# Designing a nanobody against a Clostridium DUF3783 domain-containing protein

Target, the DUF3783 domain-containing protein: MLLQNNKAILSYSLNDEEKNNISEILNYNCKVVEQSMGKMKIKDILNGLKLEVINSHIPKEKVILFNNFEDEELKKTINLIKSVIQPAPIFAIVTETSIDWTFEHLLEHLIEEREWYRNHSR

Starting nanobody, numbered sequentially along the chain: EVQLVESGGGLVQPGGSLRLSCAASGFTFSGAFMSWVRQAPGKGLEWVATIRLSSSRTDYVDSVQGRFTISRDNAKKSLYLQMNSLRAEDTAVYYCAREPSLLLDGGPTKEKRGQGTLVTVSS

Modelled complex:
């Protein structure tokens, strides 16, 4: 199984230059989520499935998702990515809960969390 | 420290109802997405429902849609799951969970779960 003990990074809505810069600085090729994959569950995307492509109108917000990273490595990896992408994309983790969500649902969750933070700062 | 304490589980016949409660402390409850997850005997964890920062946005796994209702009371720092039309396949330990902050700007937070409460649906 592709997820067993395996770290993974998903990227969404990055341009080709951004994807190449991340791949170089991390020495790792992110799994790319396309806008048409919005109805796919996160676990299926992590397993490398690209079953039926469904048109989706999800926002083109830049997102980087981390799976199975330890806290210290996560911090270091985020700092490396920030050094080659400005402005910084949304950084998030996959959880035991969110791994069963669709990408569309996860993306909506991220946007709402950011909006709440802006309105309730601190 | 973060604490989540579930209650309300028990034995119920198919078609019956239960209401689960979760008392939270040690964090800003109103700023956290909350969820219920469950683990059936011999199975992995399954996400059941999430309630967003306002009570108007809720999401459910397909198998419980229309039967379960997640709700929260931010003043009481409490999360609830109303379970109706229960089926044998709903038998599981149900956990209250604080979702991690998905935005990592303020530092990473991990998912936190309570000890769980057992729901048994049997004739």
């Amino acid at each position: 199984m592709l997820l067993q003990n395996n770290k993974a990074i998903l990227s969404y809505s990055l341009n080709d230059e951004e994807k190449n810069n991340i791949s170089e600085i991390l020495n790792y090729n992110c799994k790319v989520v396309e806008q048409s994959m919005g109805k796919m569950k996160i676990k299926d995307i992590l397993n490398g499935l690209k079953l039926e492509v469904i048109n989706s109108h999800i926002p083109k917000e830049k997102v980087i998702l981390f799976n199975n990273f330890e806290d210290e490595e996560l911090k270091k990896t985020i700092n490396l990515i920030k050094s080659v992408i400005q402005p910084a994309p949304i950084f998030a983790i996959v959880t035991e809960t969110s791994i069963d969500w669709t990408f569309e649902h996860l993306l909506e969750h991220l946007i709402e969390e950011r909006e709440w933070y802006r309105n309730h700062s601190r | 420290e973060v604490q989540l304490v579930e209650s309300g589980g028990g034995l119920v016949q198919p078609g019956g109802s239960l209401r689960l409660s979760c008392a939270a402390s040690g964090f800003t409850f109103s700023g956290a997405f909350m969820s219920w997850v469950r683990q059936a005997p011999g199975k992995g964890l399954e996400w059941v429902a999430t309630i967003r920062l306002s009570s108007s946005r809720t999401d459910y796994v397909d198998s419980v849609q229309g039967r379960f209702t997640i709700s929260r009371d931010n003043a009481k720092k409490s999360l609830y799951l109303q379970m109706n039309s229960l089926r044998a396949e709903d038998t599981a330990v149900y956990y209250c969970a604080r979702e991690p902050s998905l935005l990592l700007d303020g530092g990473p937070t991990k998912e936190k779960r309570g000890q769980g409460t057992l729901v048994t649906v049997s004739s």

All structures and binding outcomes here are predictions from computer models of the complex, not measurements.

## Round 1

Q: What happens with tyrosine in place of the binder's Phe33 (CDR1), serine in place of Arg52 (CDR2), and prolines in place of Ser101 and Leu104 (CDR3)?

A: The variant ranks about the same, so the starting design remains the parent sequence. Neither docks reliably enough to interpret its contacts.

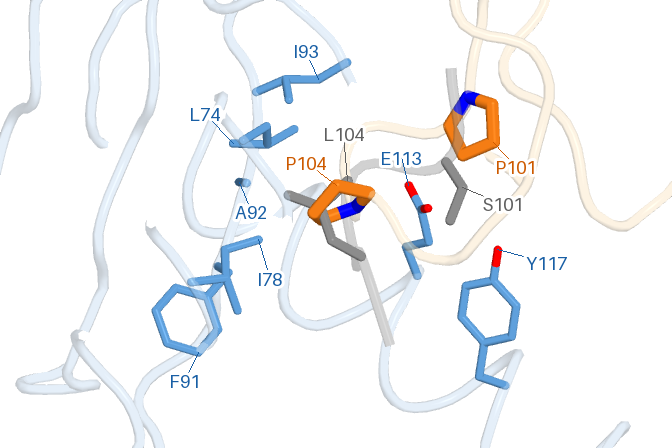
Prolines in place of Ser101 and Leu104, with old side chains gray, new ones orange, and target residues, including Phe91 and Glu113, blue. In every panel, a dashed line is a polar contact in that particular model; the description keeps to bonds found in a majority of the models.

## Round 2

Q: How about tyrosine in place of Ser30, methionine in place of Phe33, tryptophan in place of Arg52 and tyrosine in place of Leu102?

A: This ranks worse. All three CDRs gain an aromatic residue, but without a dependable pose the cause is unclear.

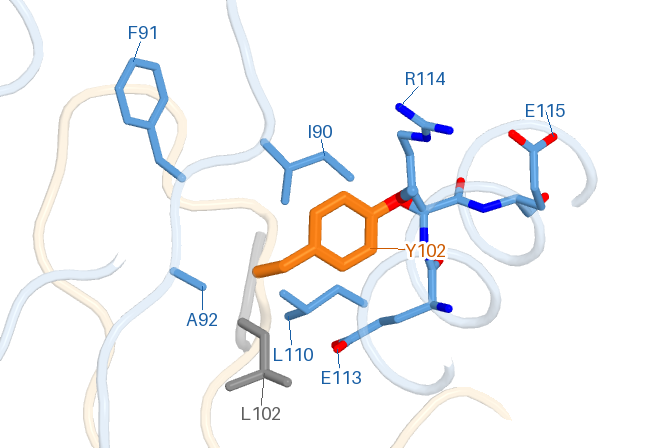
Tyrosine in place of Leu102, with target Ile90, Leu110 and Glu113.

## Round 3

Q: What does tyrosine in place of Glu111, in CDR3, do alone?

A: It ranks better and becomes the parent sequence. A defined pose emerges, with binder Tyr111 resting against the target's loop residues Thr95 and Glu96 and hydrogen bonding to the latter. The ring probably supplies packing surface while removing a negative charge unsuited to this acidic neighbor.

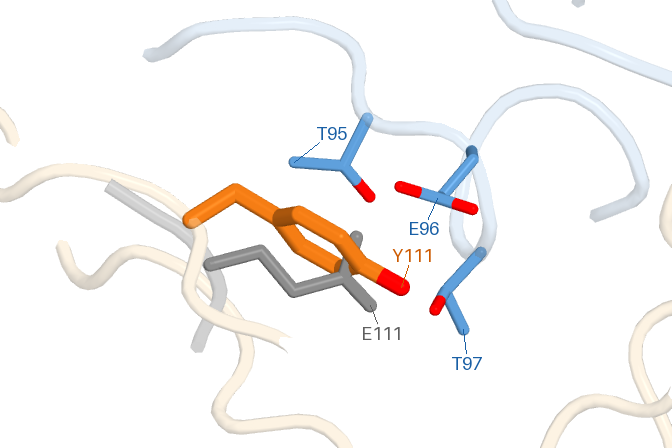
Tyrosine in place of Glu111, with target Thr95, Glu96 and Thr97.

## Round 4

Q: What follows from isoleucine in place of Gly31 (CDR1) and glutamate in place of Lys110 (CDR3)?

A: The pair ranks far worse, and docking becomes uncertain. In the parent sequence, Gly31 grazes target Trp116 and Tyr117, while Lys110 forms a salt bridge with target Asp71. Isoleucine may crowd the first site and glutamate may repel the second, but the effects cannot be separated.

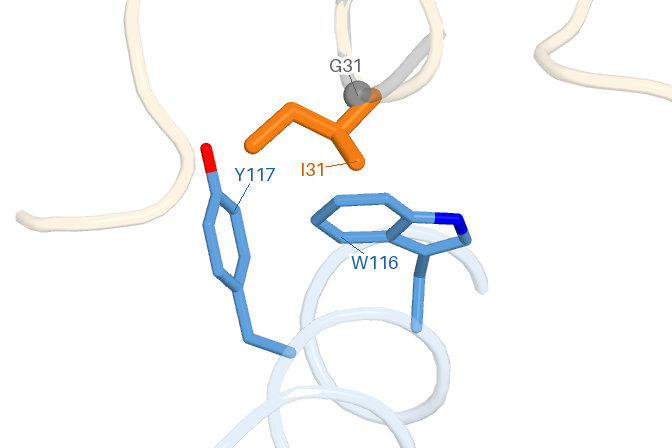
Isoleucine in place of Gly31, overlaid on the parent's pose, with target Trp116 and Tyr117.

## Round 5

Q: How does the binder fare with aspartate in place of Gly31, tyrosine in place of Phe33, asparagine in place of Leu103 and glutamate in place of Tyr111?

A: It ranks far worse and has no reliable pose. The parent's Phe33 leans on target His109, Glu112 and Glu113, and its Leu103 occupies a hydrophobic patch formed by target Phe66, Leu74, Ile78 and the Phe91–Ile93 strand. Undoing the helpful Tyr111 is a likely contributor, though the other substitutions may matter too.

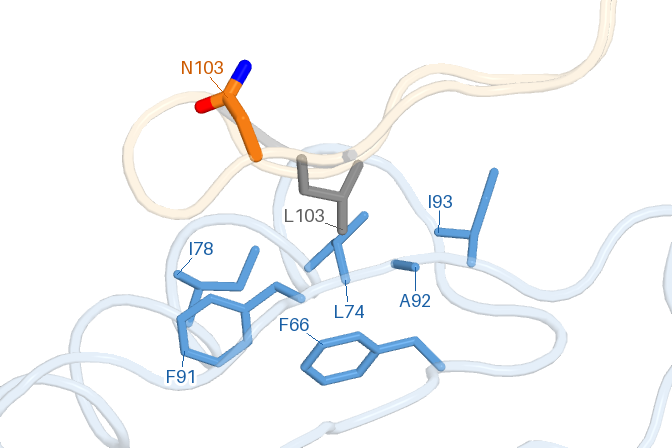
Asparagine in place of Leu103, overlaid on the parent's pose, with target Phe66, Leu74 and Phe91.

## Round 6

Q: What about leucine in place of Ser30, isoleucine in place of Asp59, alanine in place of Leu103 and aspartate in place of Tyr111?

A: The result ranks worse, with its placement unresolved. Isoleucine cannot reproduce the hydrogen bond from CDR2's Asp59 to target His105, alanine offers the hydrophobic patch less surface, and aspartate could repel target Glu96. Any of these might contribute.

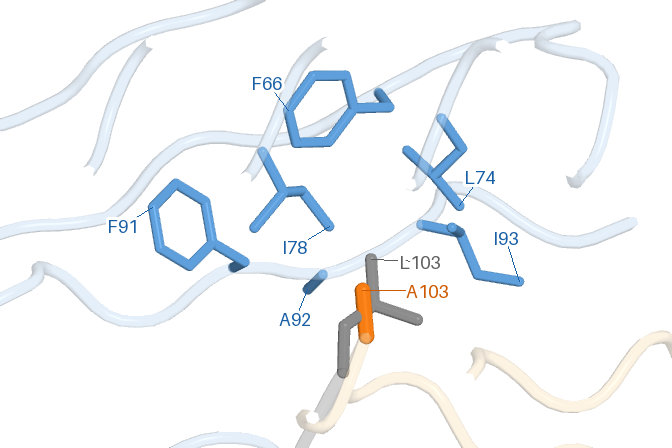
Alanine in place of Leu103, with target Leu74, Ile78 and Phe91.

## Round 7

Q: What comes of glycine in place of Arg52, asparagine in place of Ser54, lysine in place of Ser101 and tyrosine in place of Leu102?

A: Together they rank worse, leaving no trustworthy pose. The parent's Arg52 forms salt bridges with target Glu108 and Glu112, and its Leu102 lies against target Glu113 and Arg114. Lost charge pairing or added CDR3 bulk beside this helix could be responsible.

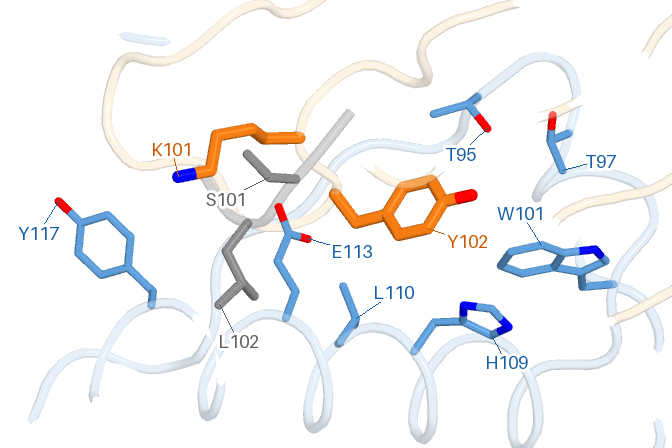
Lysine in place of Ser101 and tyrosine in place of Leu102, with target Trp101, His109 and Glu113.

## Round 8

Q: How do threonine in place of Ser30, leucines in place of Arg52 and Ser54, and glutamine in place of Leu102 perform?

A: They rank far worse, and the pose is too uncertain to show why. Binder position 52 again loses its charge, while position 102 turns polar, which may suit its packing against the target helix less well.

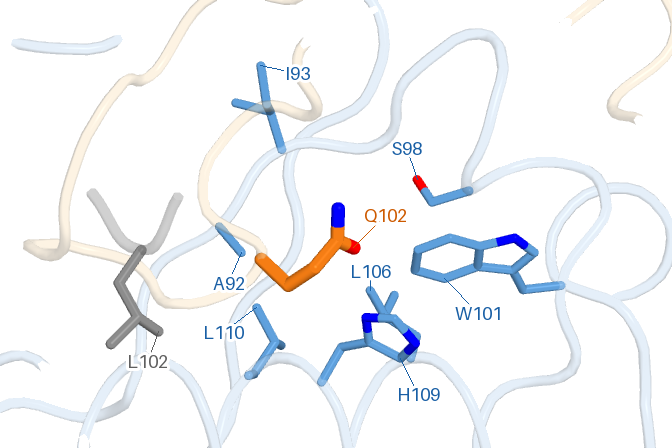
Glutamine in place of Leu102, overlaid on the parent's pose, with target Ile93, Trp101 and His109.

## Round 9

Q: What is the effect of glutamate in place of Ser30, aspartate in place of Arg57, glycine in place of Ser101 and isoleucine in place of Leu102?

A: The ranking hardly moves, and the parent sequence stays. In CDR2, position 57 loses its salt bridge with target Glu108 and brings a negative charge near target Glu112. Binder Ile102, however, adds contacts with target Ile90 and Leu110, so extra hydrophobic packing may offset the poorer charge match.

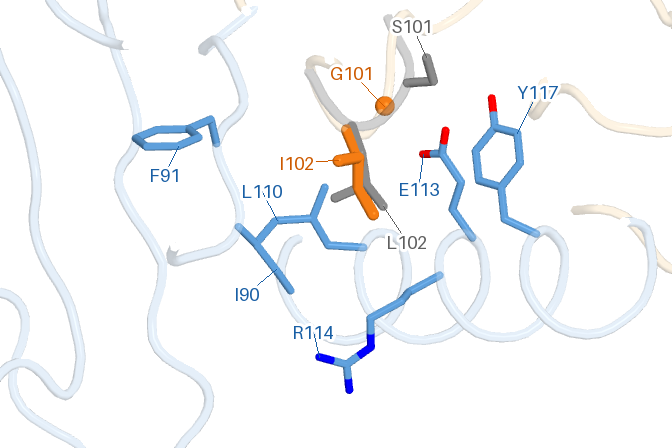
Glycine in place of Ser101 and isoleucine in place of Leu102, with target Ile90, Leu110 and Glu113.

## Round 10

Q: What happens with prolines in place of Leu53 (CDR2) and Ser101 (CDR3)?

A: The design ranks better, and both substitutions carry forward. Binder Pro53 meets target Trp116, as leucine did. Where serine only brushed target Glu113, Pro101 nestles against target Leu106, His109, Leu110 and Glu113, and its backbone hydrogen bonds to that of target Ile93. Binder Arg57 gains a salt bridge to target Glu112, while Arg52 loses its bridge to target Glu108. Proline may hold CDR3 in a suitable shape, though neither substitution is tested alone.

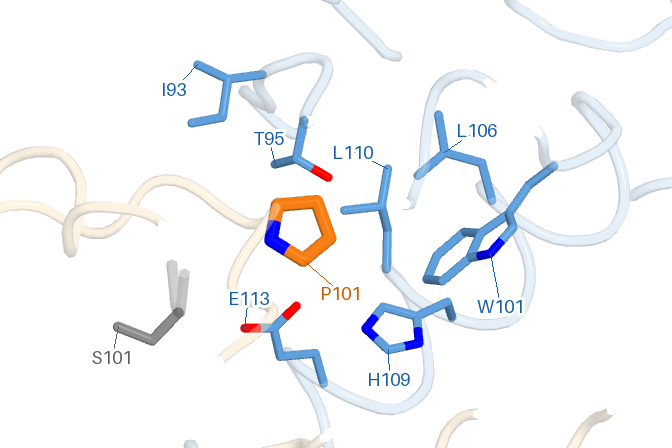
Proline in place of Ser101, with the old binder overlaid on the new pose beside target Ile93, Leu106 and Leu110.

## Round 11

Q: What about asparagine in place of Leu103 and proline in place of Leu104?

A: This ranks about level with the parent sequence and is not kept. Binder Asn103 gives up leucine's hydrophobic contacts but hydrogen bonds to the backbone of target Phe91, and position 104 loses touch with target Tyr117. New packing may compensate: binder Pro100 reaches target Ile93 and Thr95, and binder Leu102 reaches target Ile90.

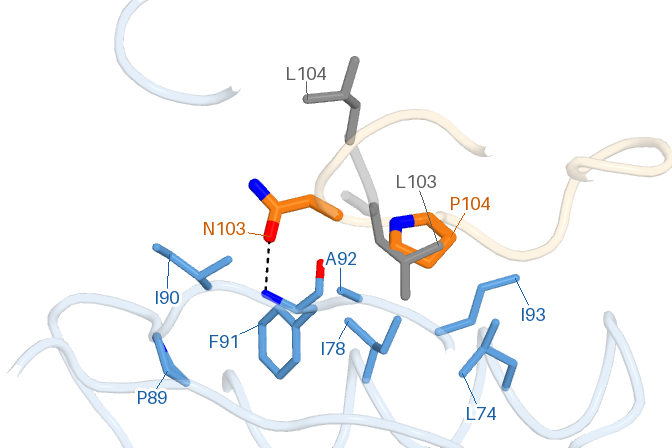
Asparagine in place of Leu103 and proline in place of Leu104, with target Leu74, Phe91 and Ile93.

## Round 12

Q: What follows from aspartate in place of Ser54, asparagine in place of Leu103, tyrosine in place of Gly106 and phenylalanine in place of Pro108?

A: The combination ranks far better and becomes the parent sequence. Two binder positions without steady contacts now join the interface: CDR2's Asp54 meets target Trp116, and CDR3's Tyr106 lies along target Glu113, Arg114 and Tyr117. Binder Phe108 covers target Leu74 and Lys75, where proline met Asp71 and Leu74.

CDR3 also redistributes its roles. Asn103 contacts target Ile90 and Glu113, while binder Leu104 takes over the hydrophobic patch and the backbone bond to target Phe91. The backbone bond to target Ile93 passes from binder Pro101 to Leu102. Broader aromatic packing with the patch still filled plausibly explains the gain, but no single substitution can be credited.

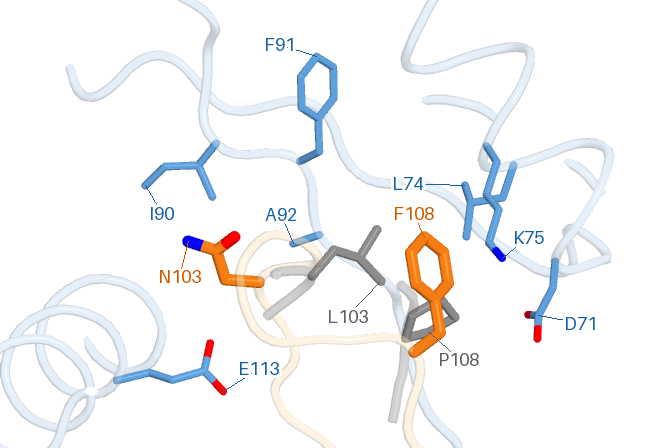
Asparagine in place of Leu103 and phenylalanine in place of Pro108, with target Leu74, Lys75, Ile90 and Glu113.

## Round 13

Q: How does arginine in place of Tyr111 compare?

A: It ranks far worse. Arginine gains a salt bridge with target Glu96 and keeps the hydrogen bond that tyrosine now makes to target Thr97, but loses contact with Thr95. Binder Pro100 also leaves target Thr95, and framework residues Leu45 and Arg113 lose their hold on target Glu96. The new salt bridge may merely displace that of Arg113, at the cost of the ring's packing.

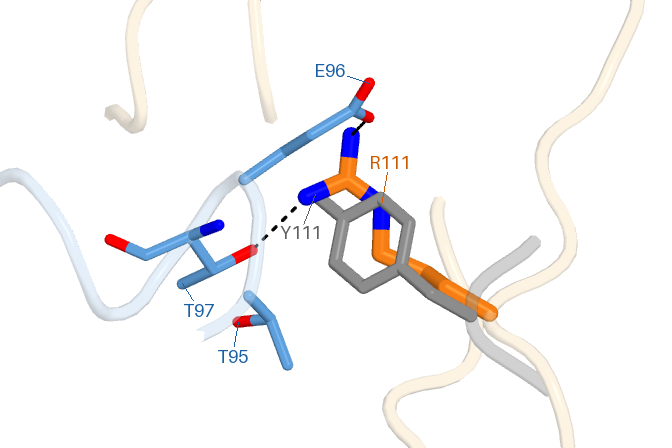
Arginine in place of Tyr111, with target Thr95, Glu96 and Thr97.

## Round 14

Q: What do serine in place of Arg52 and glutamate in place of Asp105 do?

A: The ranking is essentially unchanged, so neither is kept. Binder position 52 loses its current salt bridge with target Glu115 and contact with Trp116, while binder Phe33 gains contact with target Glu112. Neither acid at CDR3 position 105 steadily engages the target. Arg52 appears dispensable in this parent sequence.

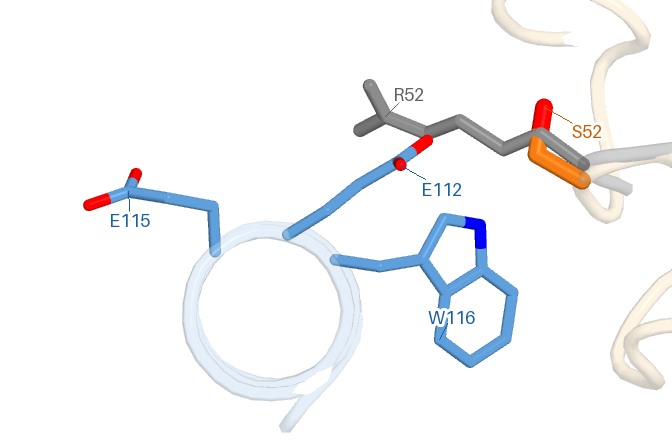
Serine in place of Arg52, with target Glu112, Glu115 and Trp116.

## Round 15

Q: What results from threonine in place of Ser30, leucine in place of Phe33, isoleucine in place of Leu102 and aspartate in place of Leu104?

A: The variant ranks far worse, and its pose shifts. Binder Asp104 leaves the hydrophobic patch and makes a backbone hydrogen bond to target Lys82. Binder Ile102 loses the backbone pairing with target Ile93. Binder Leu33 only skims target His109, where phenylalanine covered His109, Glu113 and Trp116. The cost of burying a charge at position 104 is a plausible cause, though it is not isolated.

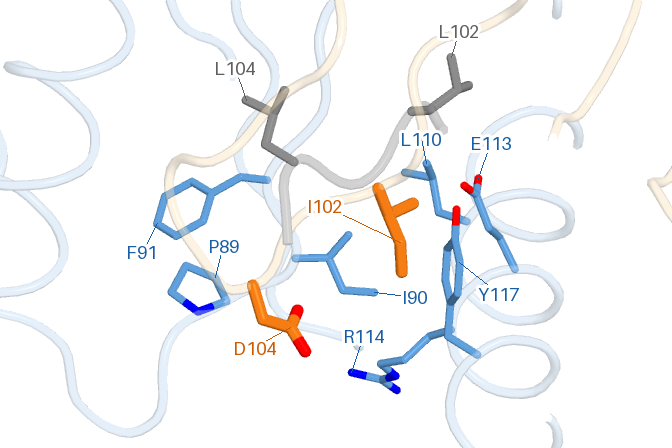
Isoleucine in place of Leu102 and aspartate in place of Leu104, with target Ile90, Phe91 and Glu113.

## What this target wants from a binder

The best design comes from round 12 and ranks far better than the start: EVQLVESGGGLVQPGGSLRLSCAASGFTFSGAFMSWVRQAPGKGLEWVATIRPDSSRTDYVDSVQGRFTISRDNAKKSLYLQMNSLRAEDTAVYYCAREPPLNLDYGFTKYKRGQGTLVTVSS

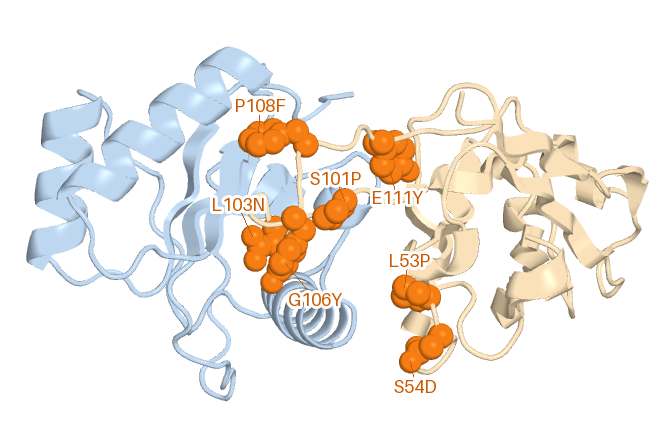
The final complex, with the target pale blue, the binder pale orange, and side chains that differ from the start as orange spheres.

This binder carries forward Pro53, Asp54, Pro101, Asn103, Tyr106, Phe108 and Tyr111.

The predictions favor a CDR3 that pairs its backbone with the target's Phe91–Ile93 strand, here through Leu102 and Leu104, and sets a leucine in the hydrophobic patch beside target Leu74 and Ile78. The clearest single preference is tyrosine at binder position 111, which outranks both glutamate and arginine against the target's Thr95–Glu96 loop. The two prolines, and the set of Asp54, Asn103 and the aromatic Tyr106 and Phe108, are favored as groups.

Around this core, the modeled binder lays Phe33 against the target helix and framework Trp47 against target Trp101 and His105. Its basic residues meet target acids: Arg57 with Glu108 and Glu112, Lys110 with Asp71, and Arg113 with Glu96. Not every salt bridge appears essential, since variants lacking Arg52 or Arg57 can hold their rank.

The predictions argue against charged residues at binder position 111. More tentatively, because these substitutions come with others, they disfavor acids at 104 or 110, bulk at 31, tyrosine or glutamine at 102, and loss of the ring at 33.